Engineer: The target is a DUF3310 domain-containing protein from Hyphomicrobiales: MTHRHIDPKGWTLAKIDDVIGYGGLPAWLELRDAVRSDPNLLPKIRRIASHGTKHGEDIDAYRFWLNIADHLEGEHKAKAAPVGE

The starting design is a 94-residue minibinder: SASAKRAKQLAEELEFLPELIDILKSSKPSSKSVIYVFKKAVKKFKKFARDIRKNGASKEEKEALKEYLGFDSIDEFLDYLDDLEDELDELENQ

A model of the two together, with the target as the first chain:
């Protein structure tokens, strides 16, 4: 498999890394919206962010995205639980 | 229209930014590069608002600001953005 082909509609590890480490607020918004539509992205985000806190040029952004991932996972779990009581 | 579409896109970013600030407040410190990302976004919002005010906000732009952001005037919007920038400055100095 060549790395020249990037699924234009998929959230590859490379795309997630680019967004977290080098993206701005609009790119971060796009990733948040993607997670809300597909929470199965969370393991990919956590993998990329954990690696970036150790090896990334912008450690703060990767660390922050671990916190964002926790927040989004909490949202997902709350939405799946019974409303109210 | 292009102006209303732009206002809607910026409103989505502006709605996201307080959510991120709340997450930052509950996190460990040492997030200067993250605060810088937020500050750049606020400066972009302020430039947008100032350009609208300088040129006389179109009816479309006024309607978009009220519909998507809940502000009755450009000055009210700029006041909110100034407050947000002050909050970011406070967080940066912790």
């Amino acid at each position: 498999m060549t790395h020249r082909h990037i699924d234009p509609k998929g959230w590859t590890l490379a795309k997630i890394d680019d967004v977290i480490g080098y993206g701005g607020l609009p790119a971060w918004l796009e990733l948040r919206d993607a997670v809300r539509s597909d929470p199965n992205l969370l393991p990919k985000i956590r993998r990329i962010a954990s690696h970036g806190t150790k090896h990334g040029e912008d450690i703060d952004a990767y660390r922050f995205w671990l916190n964002i991932a926790d927040h989004l996972e909490g949202e997902h779990k709350a939405k799946a639980a019974p409303v109210g009581e | 229209s292009a102006s209303a579409k732009r206002a809607k896109q910026l409103a989505e970013e502006l709605e996201f930014l307080p959510e991120l600030i709340d997450i930052l407040k509950s996190s460990k410190p040492s997030s200067k590069s993250v605060i810088y990302v937020f500050k750049k976004a606020v400066k972009k919002f302020k430039k947008f608002a100032r350009d609208i005010r300088k040129n006389g906000a179109s009816k479309e732009e006024k309607e978009a600001l009220k519909e998507y952001l809940g502000f009755d005037s450009i000055d009210e919007f700029l006041d909110y953005l100034d407050d947000l920038e002050d909050e970011l400055d406070e967080l940066e100095n912790q």

How does it sit?

Analyst: Its first two helices lie across a largely nonpolar patch. Binder F16 rests against target L25, W28, L29 and R32, while binder L17 and A41 also meet L25. Binder L20, I23, L24, V34 and F38 gather around target F64. At the edge, binder E19 forms salt bridges with target R32 and R36 and a hydrogen bond with H71. All the structures and binding effects here come from evaluating computer models, with nothing measured.

Engineer: What does the mutation D22P do to the binder?

Analyst: It is strongly disfavored by the calculation. Neither side chain keeps contact with the target, but position 22 lies in helix 1, between interface residues. Proline cannot donate a backbone hydrogen bond, so it probably distorts that helix. The start remains the running best.

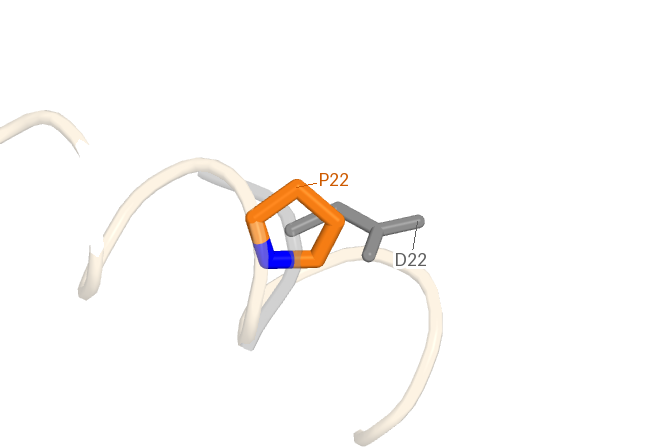
D22P has no target residue near enough to draw; close-ups show old side chains in gray, new ones in orange and target residues in blue. Only one of the repeated predictions is pictured each time, with dashes for its possible hydrogen bonds; the text goes by what most predictions agree on, which may be fewer bonds.

Engineer: How about K44F, in helix 2?

Analyst: Predicted affinity is far lower. Binder K44 only grazes target P26, and with phenylalanine the model finds no reliable binding arrangement. A rigid aromatic ring may fit poorly where a flexible, charged chain sat, though there are no new contacts to check that against.

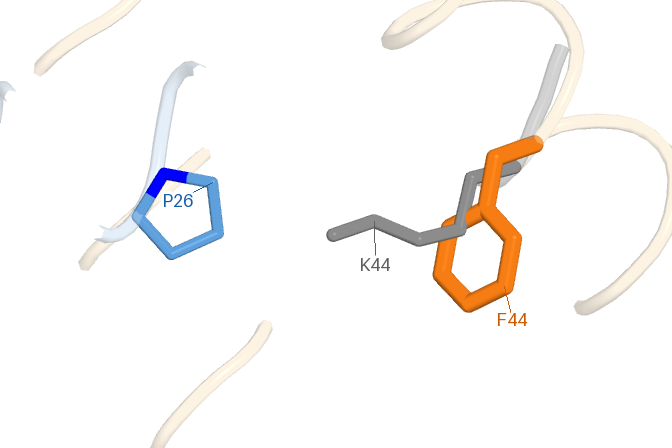
K44F is overlaid on the earlier design's pose, beside target P26.

Engineer: And F16D together with E19Q?

Analyst: The pair is predicted to be severely damaging, and again the binder's placement is uncertain. Aspartate puts a charge where the ring covered target L25, W28 and L29, and glutamine gives up the charge that paired with target R32 and R36. Either could be responsible.

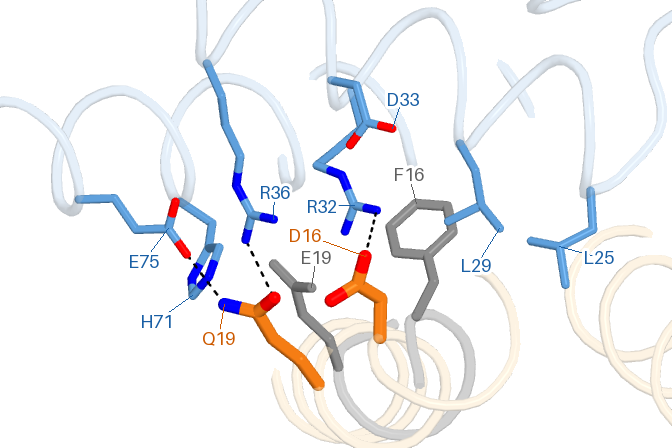
F16D and E19Q are shown with target L25, L29, R32, R36 and H71.

Engineer: What happens with K28G, P29M and N55E?

Analyst: This variant outperforms the start in silico and becomes the running best. Binder P29, in the loop after helix 1, had no lasting contact, whereas methionine reaches target D60, R63 and F64. Positions 28 and 55 stay off the target. Binder E15 also gains a salt bridge to target R32, and binder S27 settles against target N67. Methionine's added nonpolar contact is a plausible cause, but no variant separates the three mutations.

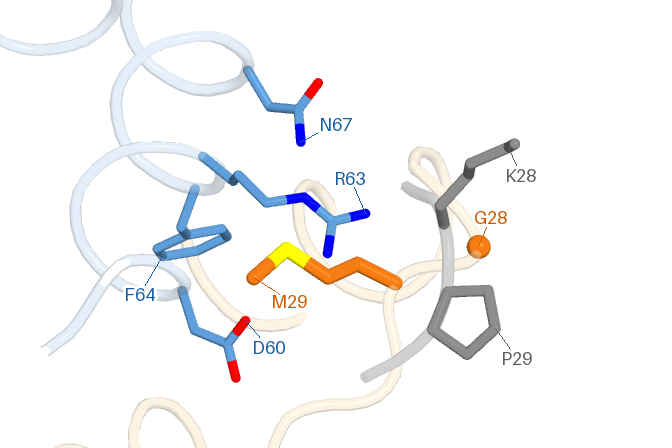
P29M and K28G appear with target D60, R63, F64 and N67.

Engineer: With those carried forward, what does Y80R do?

Analyst: Predicted affinity is about unchanged, so the running best stands. This helix 4 position makes no regular target contact with either residue. Binder E12 comes near the like-charged target D33, without evident cost.

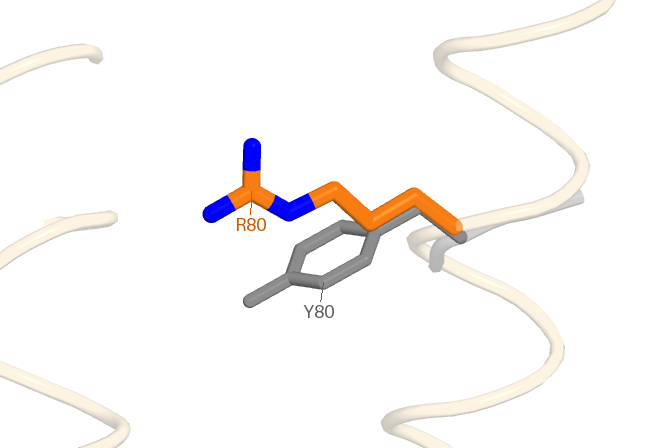
Y80R is shown with no target residue within drawing range.

Engineer: And A2V, at the beginning of helix 1?

Analyst: It is predicted to be tolerated, with no gain, and is not kept. Both side chains are clear of the target. Binder S27 loses its packing against target N67, apparently to little effect.

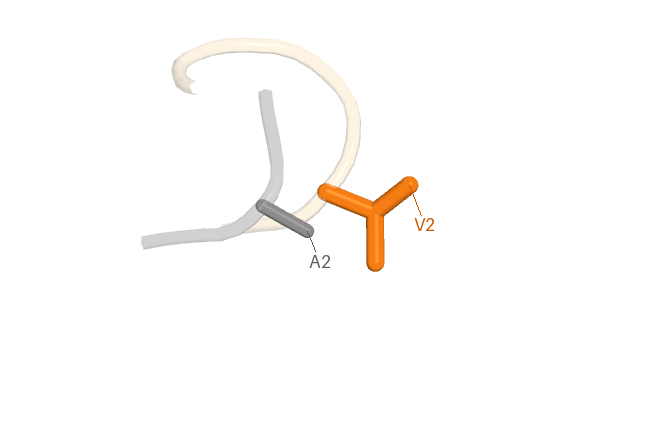
A2V is shown without target residues, as none lies close enough.

Engineer: How do E12K and L24Y fare together?

Analyst: The variant is expected to be a stronger binder, and both mutations enter the running best. Binder position 12 brushes target L29 before and after, and tyrosine lies against target F64 as leucine did. Binder E15 loses its salt bridge. Aromatic packing could help, as could removing a negative charge near target D33, but the contacts don't settle which matters.

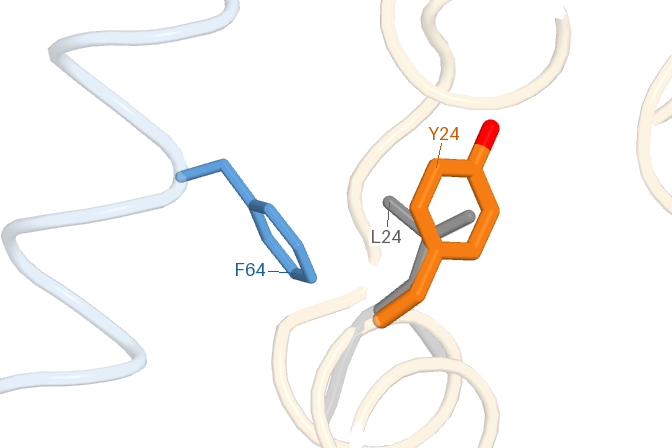
L24Y is shown next to target F64.

Engineer: What if that tyrosine changes again, with Y24E?

Analyst: It underperforms badly in silico. Glutamate hardly reaches target F64. The neighboring loop suffers too: binder M29 leaves target D60 and F64, and binder S31 loses a hydrogen bond to D60. Since leucine and tyrosine both pack here, the site seems to need nonpolar bulk. Tyrosine stays.

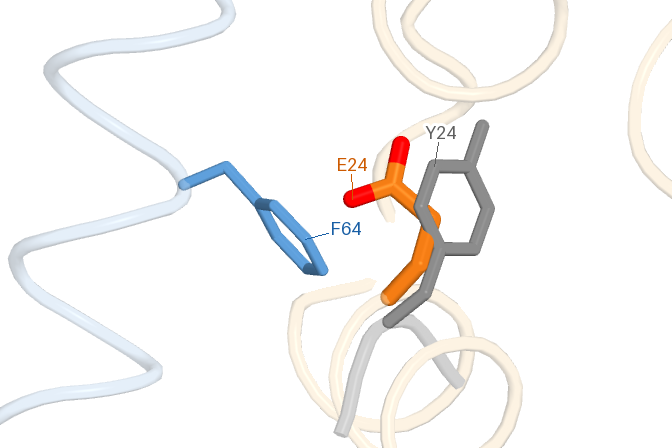
Y24E is drawn with target F64.

Engineer: What about K44R?

Analyst: It is favored by the calculation and joins the running best. Arginine packs against target P26, which lysine only skimmed. Binder E15 regains its salt bridge with target R32, although binder M29 slips off target D60. Given the phenylalanine result, size alone is an unlikely explanation. Arginine may suit because it can lay a long chain against the proline while keeping its charged tip in water.

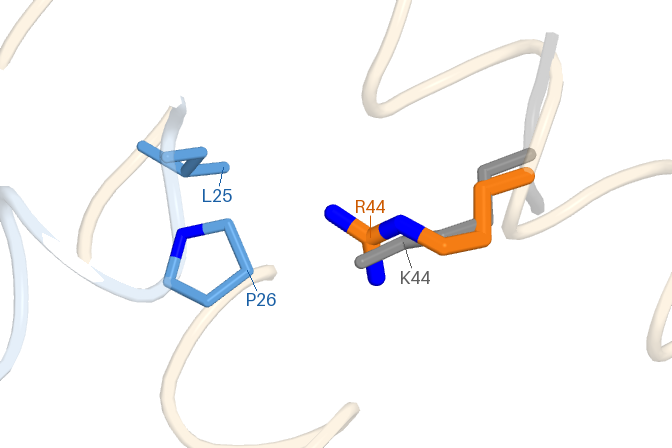
K44R is shown with target L25 and P26.

Engineer: On that design, what does S27A do?

Analyst: The calculation shows no real preference, so serine stays. Alanine sits more snugly against target N67, but binder M29 loses contact with target R63. Either small residue seems adequate at this end of helix 1.

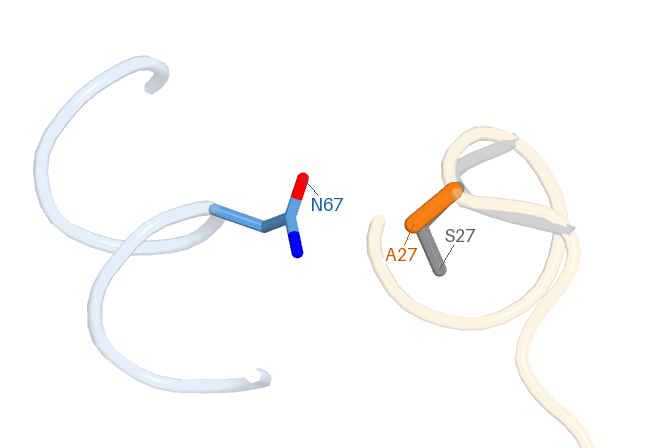
S27A appears beside target N67.

Engineer: And A41G, in helix 2?

Analyst: Predicted affinity is lower. The alanine methyl rests on target L25, while glycine scarcely touches it, and binder L17 loses its contact with L25 as well. Even a methyl group appears useful for enclosing that leucine, and glycine may also loosen the helix.

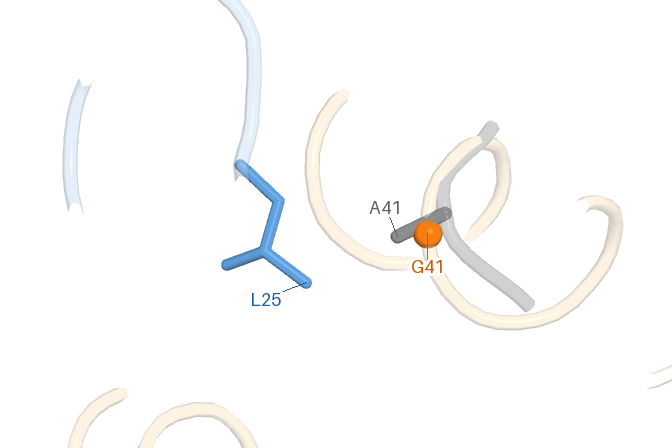
A41G is shown with target L25.

Engineer: Suppose A41G comes with K47R?

Analyst: That combination also underperforms the running best in silico. Position 47 stays away from the target with either basic residue. Glycine again nearly loses target L25, and binder R44 comes off target P26. The result is consistent with the cost of A41G alone.

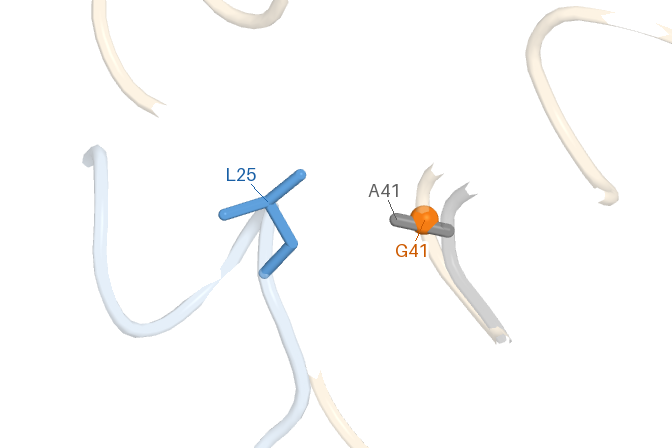
A41G, from the variant that includes K47R, is drawn with target L25.

Engineer: And A41G with E13Q?

Analyst: This is expected to be a weaker binder than the running best. Binder E13 lies against target L25 and P26, whereas glutamine shifts to target L29. Glycine again makes only glancing contact with L25. A41G could account for the decline, so glutamine's own effect is unclear.

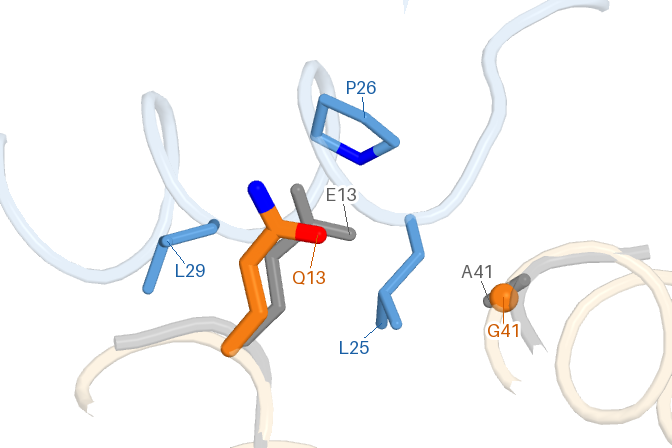
E13Q and A41G are shown with target L25, P26 and L29.

Engineer: What does L20M change?

Analyst: It performs about level in silico, and leucine is retained. Methionine covers the same target residues, F64 and I68, as a similarly sized nonpolar chain might. Binder M29 trades target R63 for D60, and binder E15 loses its salt bridge, while binder E19 moves away from the like-charged target E75.

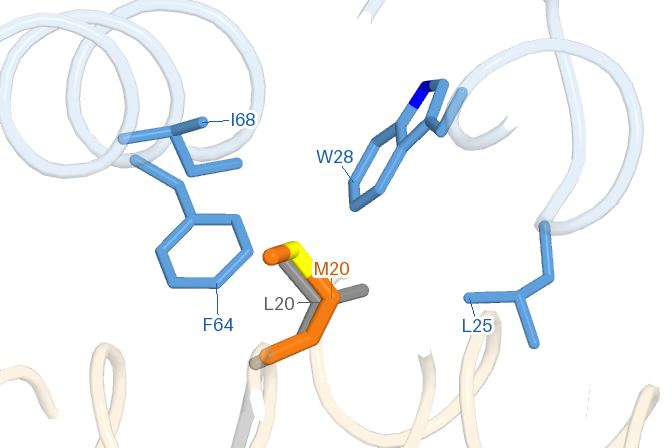
L20M is drawn among target L25, W28, F64 and I68.

Engineer: How about S27A combined with V37R?

Analyst: The pair is predicted to be tolerated, without an advantage, and is not adopted. Binder V37 meets target G24 and W28. Arginine keeps the W28 contact, hydrogen-bonds to the backbone of target G21 and G23, and forms a salt bridge with target D58. Alanine behaves as it did alone. The new polar bonds may merely repay the cost of taking those groups out of water.

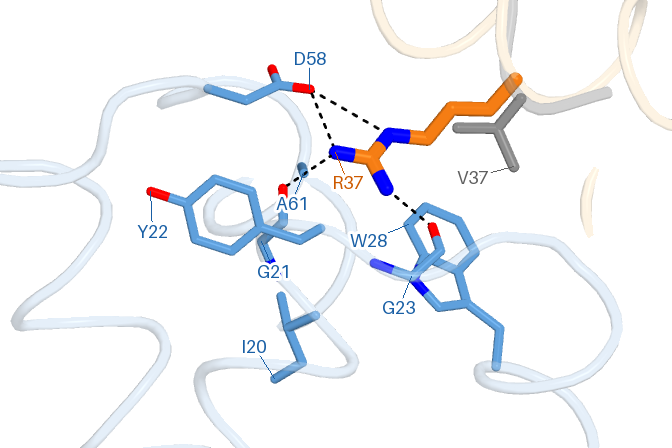
V37R is shown with target residues including G21, G23, W28 and D58.

Engineer: What is the effect of K12W?

Analyst: It is disfavored by the calculation. Tryptophan, like lysine, only brushes target L29, so the contacts offer no clear explanation. A large ring may simply be left exposed at the rim, with lysine's charge lost.

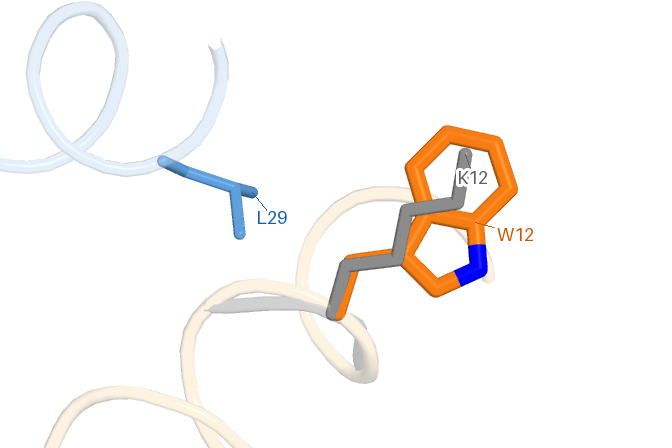
K12W appears near target L29.

Engineer: And E13L with F16L?

Analyst: Predicted affinity drops sharply. Binder L13 adds target L29 to its contacts with L25 and P26, but binder L16 falls short of target W28, which phenylalanine reached. Binder L20 now meets W28, while binder V37 and R44 lose target G24 and P26. Both variants that replace F16 fare badly in the predictions, suggesting the ring matters, although each carries a second mutation.

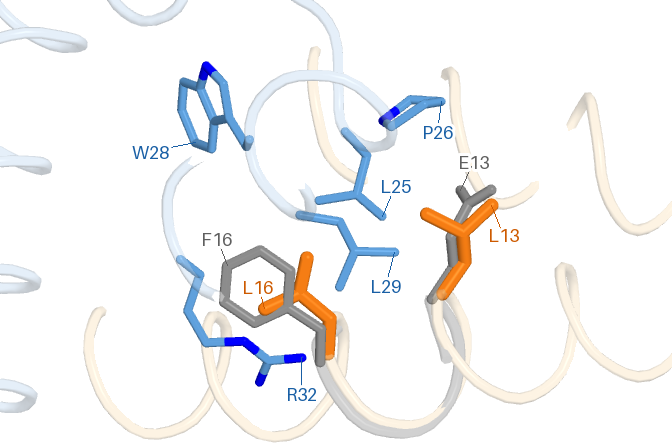
E13L and F16L are shown with target L25, P26, W28, L29 and R32.

Engineer: What about L14V, F45A and D86K together?

Analyst: The set is predicted to be damaging. Binder F45 just touches target L25, alanine does not, and positions 14 and 86 stay off the target. Binder V37 shifts from target G24 to L25, and binder E15 loses its salt bridge. Shrinking two nonpolar residues might weaken the binder's own packing, but no single mutation can be blamed.

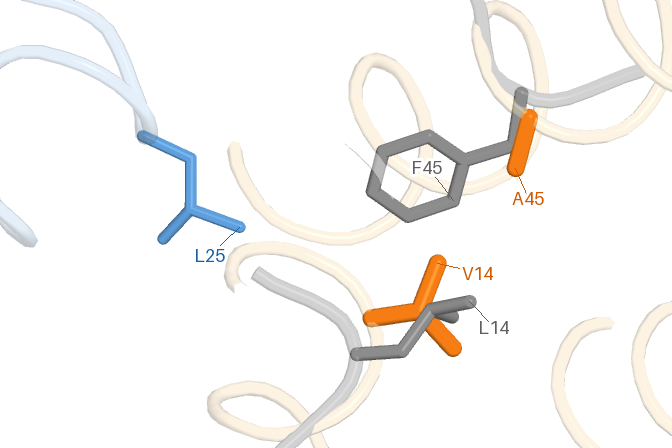
F45A and L14V are drawn with target L25.

Engineer: Which design comes out best overall?

Analyst: The one carrying E12K, L24Y, K28G, P29M, K44R and N55E. It is expected to be a much stronger binder than the start, and its interface is modelled with confidence: SASAKRAKQLAKELEFLPELIDIYKSSGMSSKSVIYVFKKAVKRFKKFARDIRKEGASKEEKEALKEYLGFDSIDEFLDYLDDLEDELDELENQ

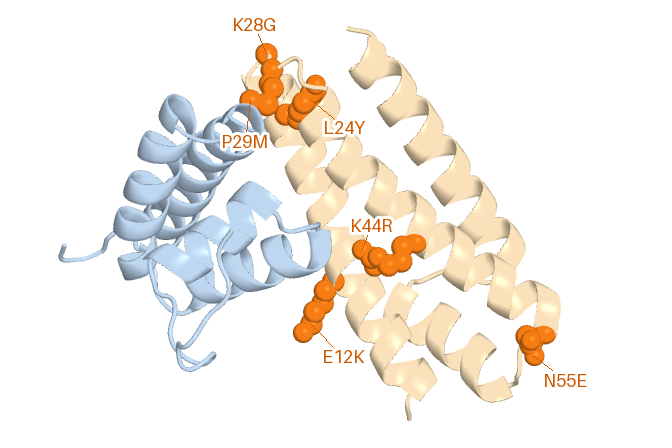
The final complex shows the target in pale blue, the binder in pale orange and side chains that differ from the start as orange spheres.

Engineer: So what does this target want from a binder?

Analyst: The predictions favor nonpolar cover for two neighboring areas. Around target L25, W28 and L29, that means keeping binder F16, supported by L17 and the methyl of A41. Around target F64 and I68, it means leucine or methionine at binder position 20 and a bulky, uncharged residue such as tyrosine at 24, alongside I23, M29, V34 and F38.

At the rim, they favor arginine at binder position 44 against target P26. The best design also keeps binder E19 paired with target R32 and R36, and binder S31 and S33 hydrogen-bonded to target D60 and D58, though none is tested alone. Positions 27 and 37 allow some latitude, but extra polar bonds there bring no predicted gain.

The calculations argue against proline in the middle of the binder's first helix, glycine at 41, glutamate at 24, tryptophan at 12 and phenylalanine at 44, and they suggest caution about giving up the ring at 16.